Minibinder variants against an Armatimonadota COQ10 START domain protein

A lysine stood out among the leucines on a helical stretch of the target, the coenzyme Q-binding protein COQ10 START domain-containing protein from unclassified Armatimonadota. That stretch formed the binding site together with a nonpolar loop and a nearby segment bearing a phenylalanine and an arginine.

Target sequence: MPRFEASIVVNAPVAEVFALARDIERYPEFMPDVKSIRVTERSGKSQVSEWVALVSQFRIEMKWSEEDVWDEETYTCTWRQIKGDFQQYDGRWTFEPTPEGGTRMTMQVDYRYEVPLIGPMLKALVQKLMVQNANDILAALKKQAEGG

Starting binder sequence: DRQAMYDWFVPFLAGFTEQHYRELVAYLENVANDPQDDDPVTDEDRQNLRVLTEATKEAWAEVLRRRAQ

Folding the sequences together gives this model.
Amino acid sequence: MPRFEASIVVNAPVAEVFALARDIERYPEFMPDVKSIRVTERSGKSQVSEWVALVSQFRIEMKWSEEDVWDEETYTCTWRQIKGDFQQYDGRWTFEPTPEGGTRMTMQVDYRYEVPLIGPMLKALVQKLMVQNANDILAALKKQAEGG
Amino acid sequence: DRQAMYDWFVPFLAGFTEQHYRELVAYLENVANDPQDDDPVTDEDRQNLRVLTEATKEAWAEVLRRRAQ
């Protein structure tokens, strides 16, 4: 089961970075590869959203719905795919203050995405695309939080 | 299977611009050949990516041939 971690340091307070990350319906405004997000249900700390993302190198749309749990007491998010194009997609996002007054965002992702017929030959490519997507999201949030 | 890759890529690339094609091939070649890549890419994976890249180029030539008709 493929798994990876990505992180970035943001020069902004943790509460601000967390709030920006939680506002997921705004991602298409500043993330070119996130085509759309629509939150369809909210209950307490939990929400369900529908995503359309682009794999721009291959010009493919990835579509899924997920449940996110955003916990402001711990500055964490966990998510899992409910339905969609992945065989598995879930993860954890943590937001930790740095000694300099900024935030370290860390995203841990577990995924499985298999292309029929040629999937085994593409395994490493899929992982590289997933890692790049995670890093692109973190970088876009960093830019947005730092005055973007 | 190289033939399976080719058969998948011809219709897949049919809507690509030449620029999109060049960017895709550049990306595939970068992943296959970057000795400083710290992603989990093995030598076997690199070889599979080279085969994939060649099949992609052959598929693009077919797309261009169909467009010229």
């Amino acid at each position: 089961m493929p798994r990876f971690e990505a992180s970035i340091v943001v020069n902004a307070p943790v509460a601000e970075v967390f709030a920006l990350a939680r506002d997921i319906e705004r991602y298409p405004e500043f993330m070119p590869d996130v085509k759309s997000i629509r939150v369809t249900e909210r209950s307490g700390k939990s929400q369900v959203s529908e995503w359309v993302a682009l794999v721009s190198q291959f010009r493919i749309e990835m579509k899924w719905s997920e449940e996110d749990v955003w916990d402001e007491e711990t500055y964490t998010c966990t998510w899992r795919q409910i339905k969609g194009d992945f065989q598995q997609y879930d993860g954890r996002w943590t937001f930790e203050p740095t000694p300099e007054g900024g935030t370290r965002m860390t995203m841990q992702v577990d995924y499985r995405y298999e292309v029929p017929l040629i999937g085994p030959m593409l395994k490493a490519l899929v992982q590289k695309l997933m890692v790049q997507n995670a890093n692109d999201i973190l970088a876009a949030l960093k830019k947005q939080a730092e005055g973007g | 299977d190289r033939q399976a890759m080719y058969d998948w890529f011809v219709p897949f690339l049919a809507g690509f611009t030449e620029q999109h094609y060049r960017e895709l091939v550049a990306y595939l070649e970068n992943v296959a050949n970057d000795p400083q890549d710290d992603d989990p890419v093995t030598d076997e994976d690199r070889q599979n990516l080279r085969v994939l890249t060649e099949a992609t180029k052959e598929a693009w030539a077919e797309v261009l041939r169909r467009r010229a008709q």

The binder was a 69-residue miniprotein that faced the site with three helices and their connecting loops. All structures and binding effects described here were computed predictions, and experiments might show something different. Each trial made one swap in the parent sequence, meaning the best design up to that point, and was compared with it.

Trial 1. Val31Glu put an acid in binder helix 2, where the valine had rested against target Lys128. Predicted affinity fell. The glutamate kept that contact and added a salt bridge to the lysine, so the charge pair apparently did not make up for losing a compact nonpolar side chain.

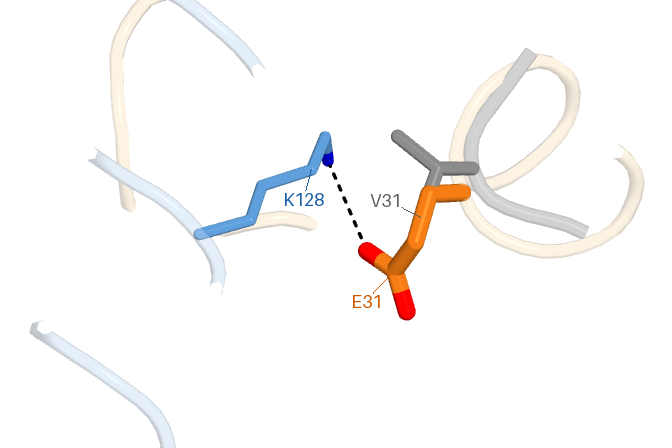
Val31Glu beside target Lys128, with the old side chain in gray, the new one in orange and target residues in blue. Throughout, dashed lines are the polar contacts of just the one model drawn; the discussion ignores those that don't recur across predictions.

Trial 2. Val31Tyr replaced the same valine, next to target Lys128, with a large aromatic residue. The result was a large predicted loss. The variant could not be placed reliably on the target, so crowding by the ring was only a possible explanation.

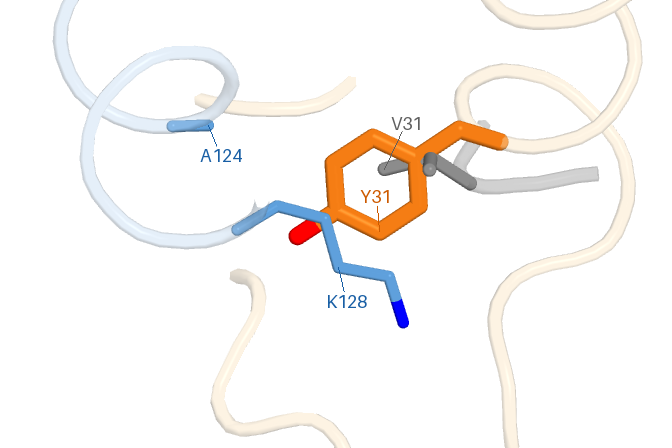
Val31Tyr with target Ala124 and Lys128.

Trial 3. Tyr27His changed the helix 2 tyrosine that lay across target Gln57, Leu125 and Leu129. Predicted affinity fell sharply, and no dependable bound structure emerged. A smaller, more polar ring may have been a poor cover for the target's leucines.

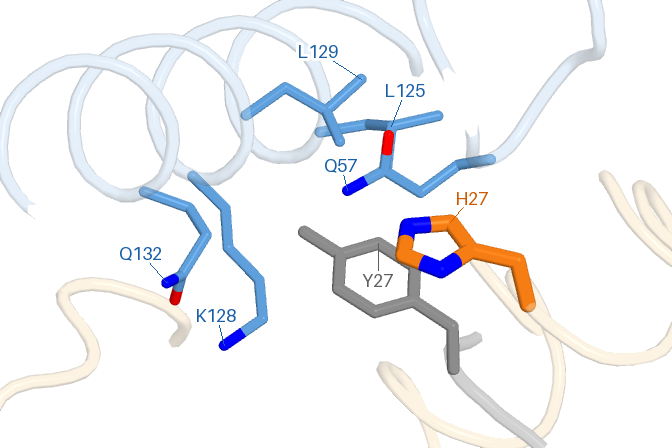
Tyr27His among target Gln57, Leu125, Lys128, Leu129 and Gln132.

Trial 4. Asp39Val removed a binder loop charge that had leaned on target Lys128 and formed a salt bridge with it. Predicted affinity rose, and the swap entered the parent sequence. The valine touched target Gln127, Lys128 and Val131, suggesting that broader nonpolar contact was worth more here than a charge pair that had to compete with water.

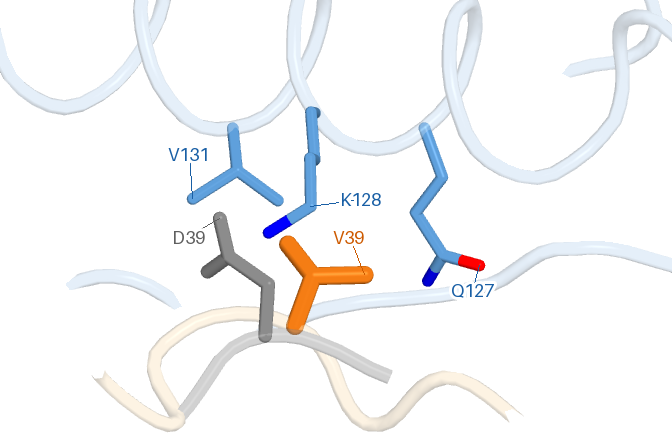
Asp39Val with target Gln127, Lys128 and Val131.

Trial 5. Asp37Ser altered the same loop, at an aspartate that had paired with target Lys128 in the starting design but had no stable target contact in the parent sequence. A large predicted loss followed, with no trustworthy placement of the binder. The parent's contacts did not explain this, although the aspartate may have shaped the loop or attracted the lysine intermittently.

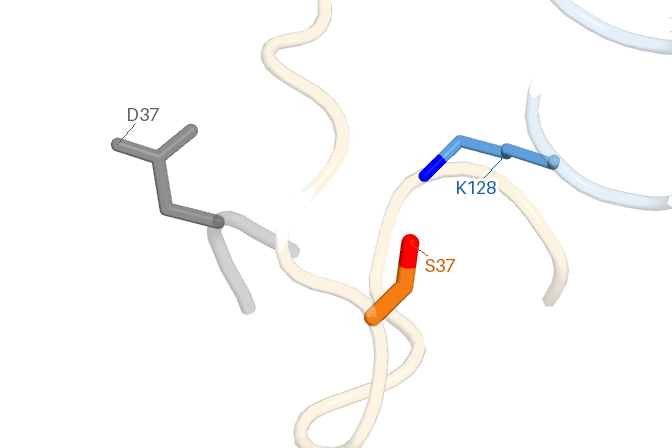
Asp37Ser, overlaid on the earlier design's pose, with target Lys128.

Trial 6. Phe12Ile exchanged a helix 1 ring, in contact with target Phe58 and Ile60, for a branched aliphatic side chain. This gave a predicted gain and was carried forward. The isoleucine touched only Ile60, but binder Trp8 now reached Phe58, binder Leu24 met target Gln57, and the backbone of binder Val31 hydrogen-bonded to target Lys128. The smaller residue probably let its neighbors settle closer.

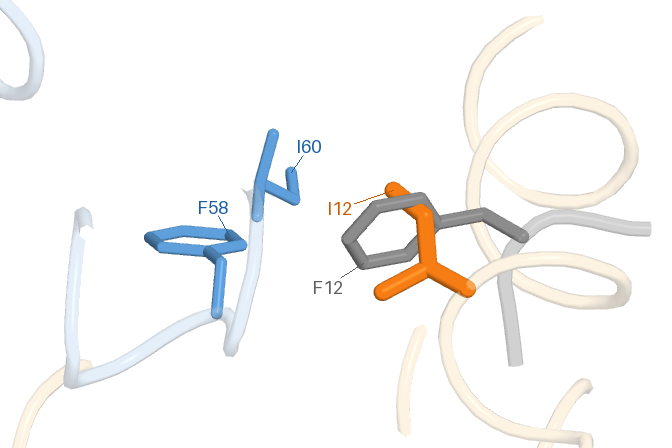
Phe12Ile beside target Phe58 and Ile60.

Trial 7. Phe9Leu replaced another helix 1 phenylalanine, which also lay against target Phe58. Predicted affinity rose markedly, and the swap joined the parent sequence. The leucine maintained the Phe58 contact, while binder Leu49 came against target Leu125. A better overall seating of the helices was plausible, though the small contact change hardly accounted for the size of the effect.

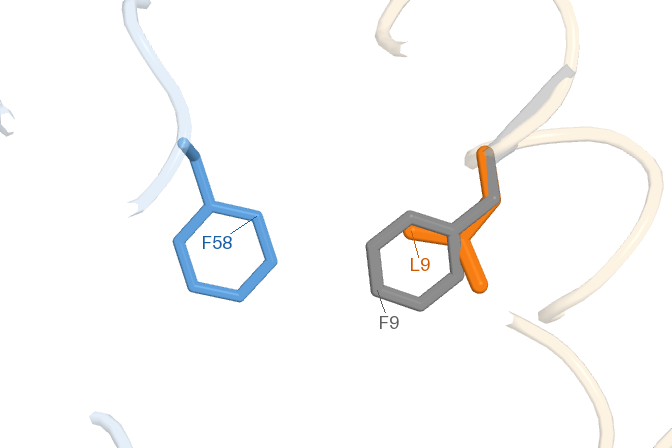
Phe9Leu beside target Phe58.

Trial 8. Val31Glu was made in the updated parent sequence, where the valine touched target Leu125 and Lys128 and its backbone hydrogen-bonded to the lysine. The outcome was again a predicted loss. The glutamate formed a salt bridge with Lys128 but gave up both the Leu125 contact and the backbone bond, which were likely worth more.

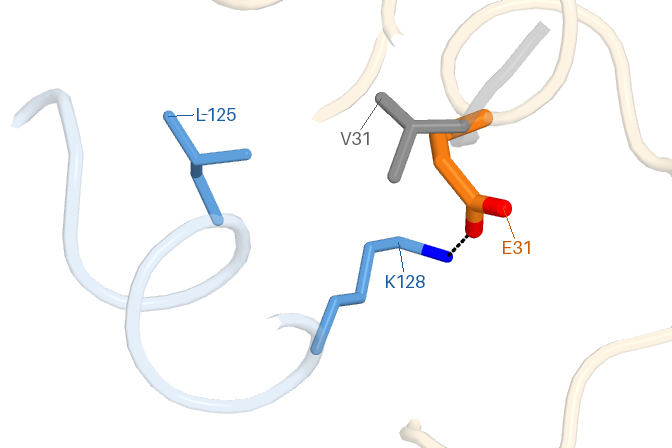
Val31Glu with target Leu125 and Lys128.

Trial 9. Leu24Lys introduced a positive charge into helix 2, where the leucine had sat against target Gln57 and Phe58. Predicted affinity dropped steeply. The lysine retained only Phe58, binder Trp8 lost that ring, and binder Val31 lost both target Leu125 and its backbone bond to Lys128. A charge beside the nonpolar ring seemed to unsettle much of the interface.

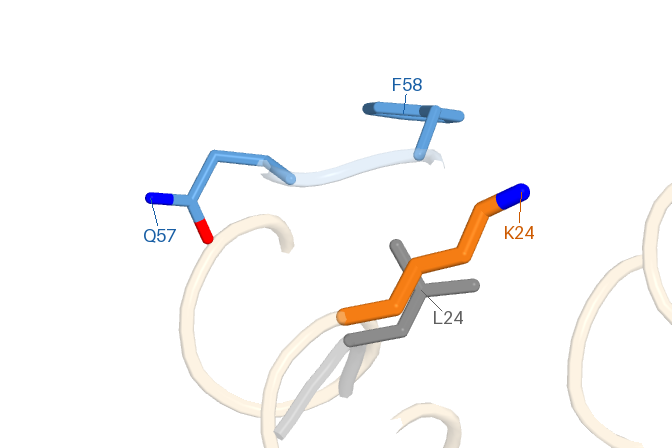
Leu24Lys with target Gln57 and Phe58.

Trial 10. Leu28Pro changed a helix 2 leucine that touched target Leu125. It brought a predicted loss. The proline made no lasting target contact, and the backbone bond from binder Val31 to target Lys128 disappeared, although binder Met5 gained target Leu122. Proline has little reach and lacks a backbone amide hydrogen, so it may have both left a gap and strained the helix.

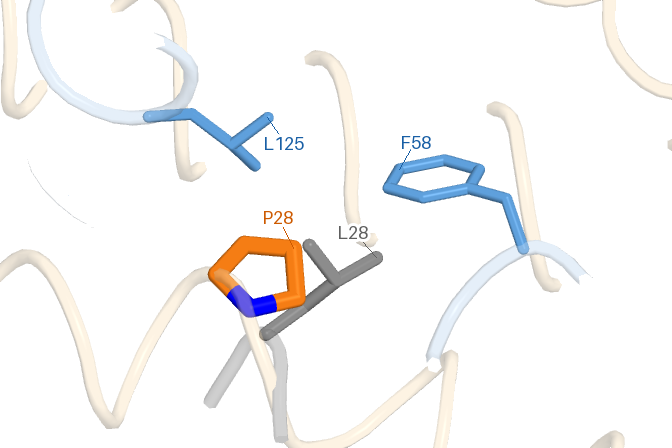
Leu28Pro with target Phe58 and Leu125.

Trial 11. Leu49Val shortened a helix 3 side chain that also met target Leu125. Predicted affinity declined. The valine only grazed that leucine and binder Val31 lost its backbone bond to target Lys128, while binder Leu28 picked up target Phe58. The position appeared to need leucine's extra length.

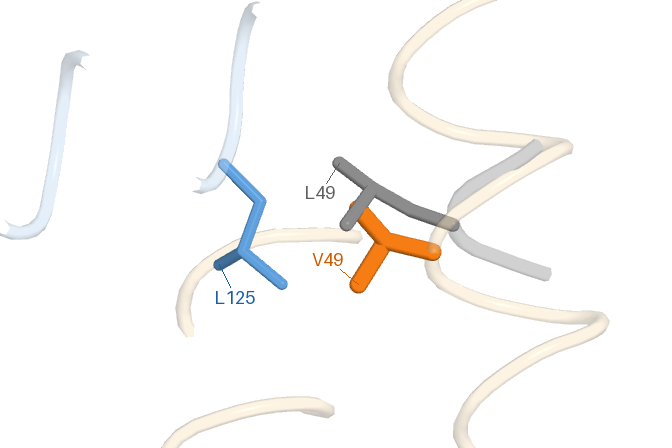
Leu49Val beside target Leu125.

Trial 12. Tyr27Ile put an aliphatic residue in place of the helix 2 ring spanning target Gln57, Leu125 and Leu129. The predicted loss was large. The isoleucine reached only Gln57. Binder Val31 also lost target Leu125 and its bond to Lys128, and binder Asn48 lost its hydrogen bond to the backbone of target Met121. Isoleucine was probably too short to bridge the two sides of the site.

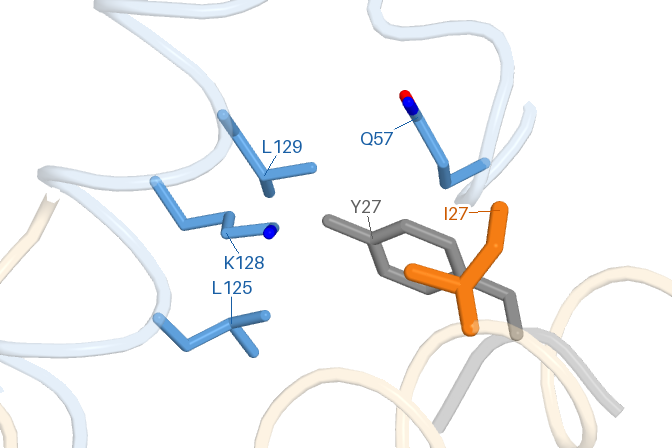
Tyr27Ile among target Gln57, Leu125, Lys128 and Leu129.

Trial 13. Val41Trp enlarged a binder loop residue that had only brushed target Lys128. Predicted affinity was essentially unchanged, and the parent sequence kept valine. The tryptophan lay on target Ala124 and Leu125, binder Trp8 gained target Pro116 and Leu117, and binder Tyr27 hydrogen-bonded to target Gln132. However, Tyr27 left Leu125, binder Val39 left target Val131, and binder Val31 lost its bond to Lys128, so the changes may have canceled out.

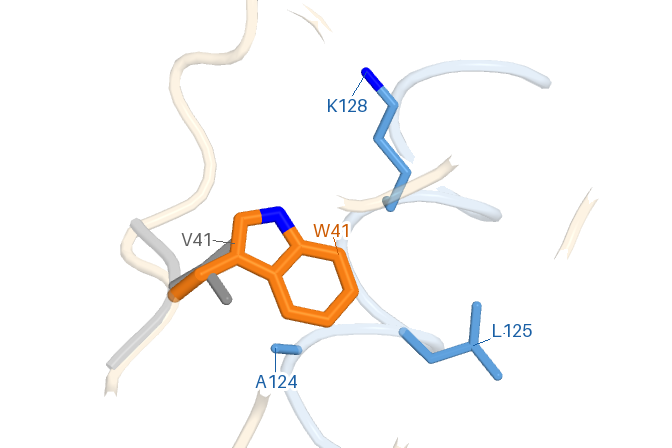
Val41Trp with target Ala124, Leu125 and Lys128.

Trial 14. Leu52Ser placed a small polar residue in helix 3, where the leucine had contacted target Leu122. Predicted affinity fell a long way, and the bound arrangement became uncertain. Serine presumably could not replace the hydrophobic contact, and it may also have weakened the binder's own fold.

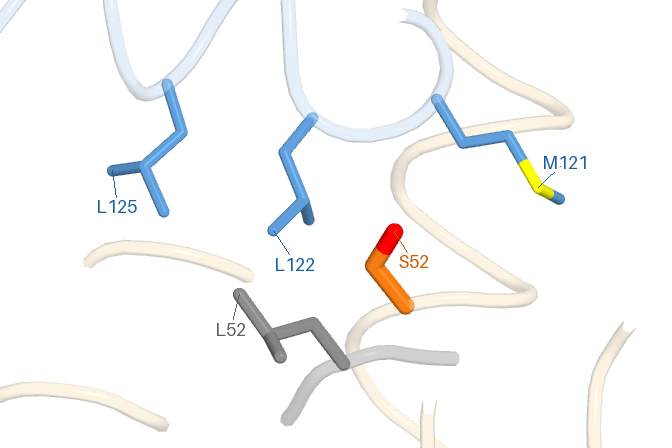
Leu52Ser with target Met121, Leu122 and Leu125.

Trial 15. Tyr27Leu returned to the helix 2 tyrosine that covered target Gln57, Leu125 and Leu129. It produced a large predicted loss. The leucine held Gln57 and Leu125 but missed Leu129. Binder Leu24 parted from Gln57, and target Lys128 lost its bonds to binder Val31 and Asp37. Taken with the histidine and isoleucine variants, this suggested a need for the length and breadth of tyrosine.

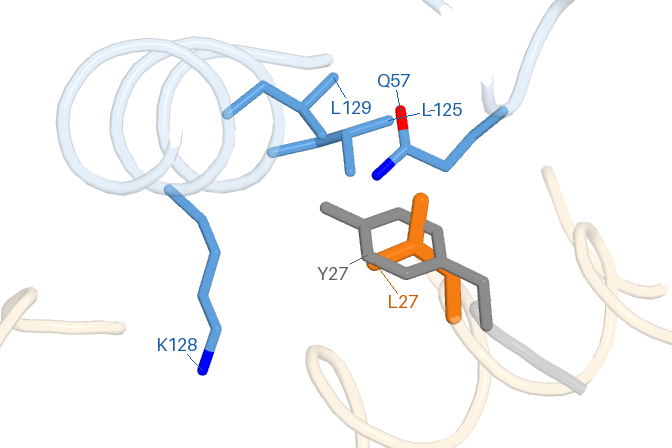
Tyr27Leu among target Gln57, Leu125, Lys128 and Leu129.

Trial 16. Phe16His changed a ring in the binder's first loop that rested on target Phe58 and Arg59. Predicted affinity went down. The histidine stayed against Arg59 but traded the packing with Phe58 for a hydrogen bond to its backbone, apparently a poor substitute for nonpolar contact.

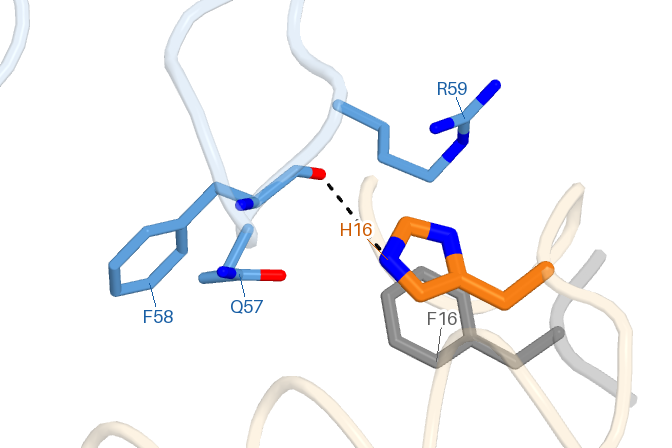
Phe16His with target Gln57, Phe58 and Arg59.

Trial 17. Leu24Tyr added bulk at the helix 2 leucine touching target Gln57 and Phe58. A steep predicted loss resulted. The tyrosine kept both partners, yet binder Val31 and Leu49 each lost target Leu125, as though the ring had wedged the binder away from the target helix. Since lysine also fared badly, both size and nonpolar character seemed to matter here.

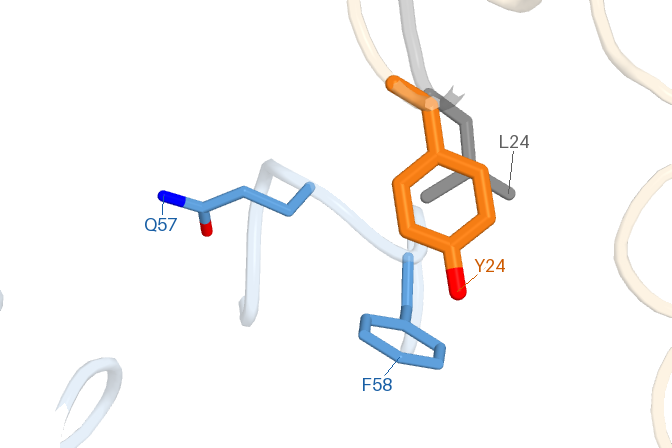
Leu24Tyr with target Gln57 and Phe58.

Trial 18. Val31Tyr was repeated in the current parent sequence, whose valine contacted target Leu125 and Lys128 and made a backbone bond to the latter. Predicted affinity fell heavily. The tyrosine touched target Ala124, Leu125 and Lys128 and hydrogen-bonded to the Ala124 backbone, but the bond to Lys128 was gone and binder Tyr27 lost Leu125. The added ring likely displaced a better arrangement.

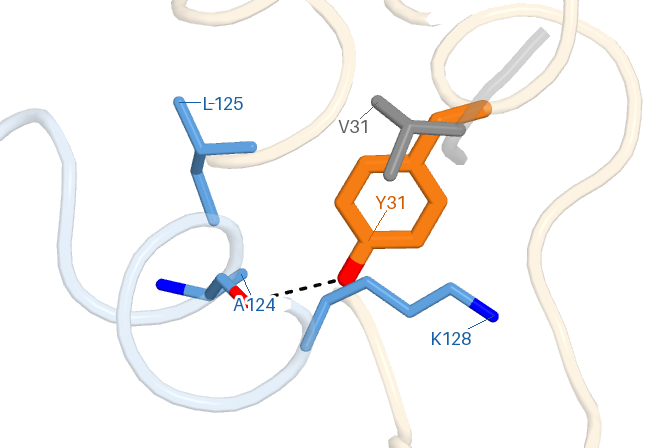
Val31Tyr with target Ala124, Leu125 and Lys128.

The best design of the series was Phe9Leu/Phe12Ile/Asp39Val, which showed a large predicted gain over the starting design and a confidently modeled interface.

Final binder sequence: DRQAMYDWLVPILAGFTEQHYRELVAYLENVANDPQDDVPVTDEDRQNLRVLTEATKEAWAEVLRRRAQ

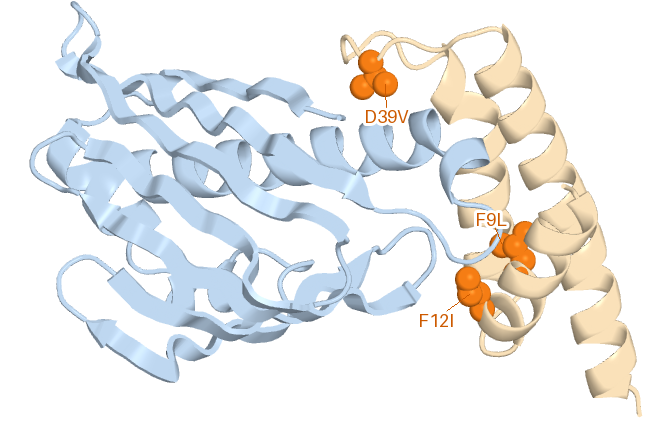
The whole final complex, with the target in pale blue, the binder in pale orange and the side chains of Phe9Leu/Phe12Ile/Asp39Val as orange spheres.

Overall, the predictions favored closely fitted nonpolar side chains over two patches of the target. Around target Phe58 and Ile60, they preferred leucine at binder position 9 and isoleucine at 12 to phenylalanine, along with leucine at 24 and phenylalanine at 16. Along target Leu122, Leu125 and Leu129, they favored leucines at binder positions 28, 49 and 52 and a compact valine at 31, with binder Tyr27 joining the patches. Binder Met5, Trp8, His20, Asp45 and Asn48 also lined the interface but were never varied.

Target Lys128 was best served in the models by hydrogen bonds from the binder backbone at Val31 and Asp34, an aspartate at 37 and a nonpolar valine at 39. The predictions disfavored charges or large rings at binder positions 24 and 31, smaller side chains at 27, 49 and 52, histidine at 16, serine at 37 and proline at 28. A new salt bridge or hydrogen bond brought no predicted gain where it came at the cost of existing nonpolar fit.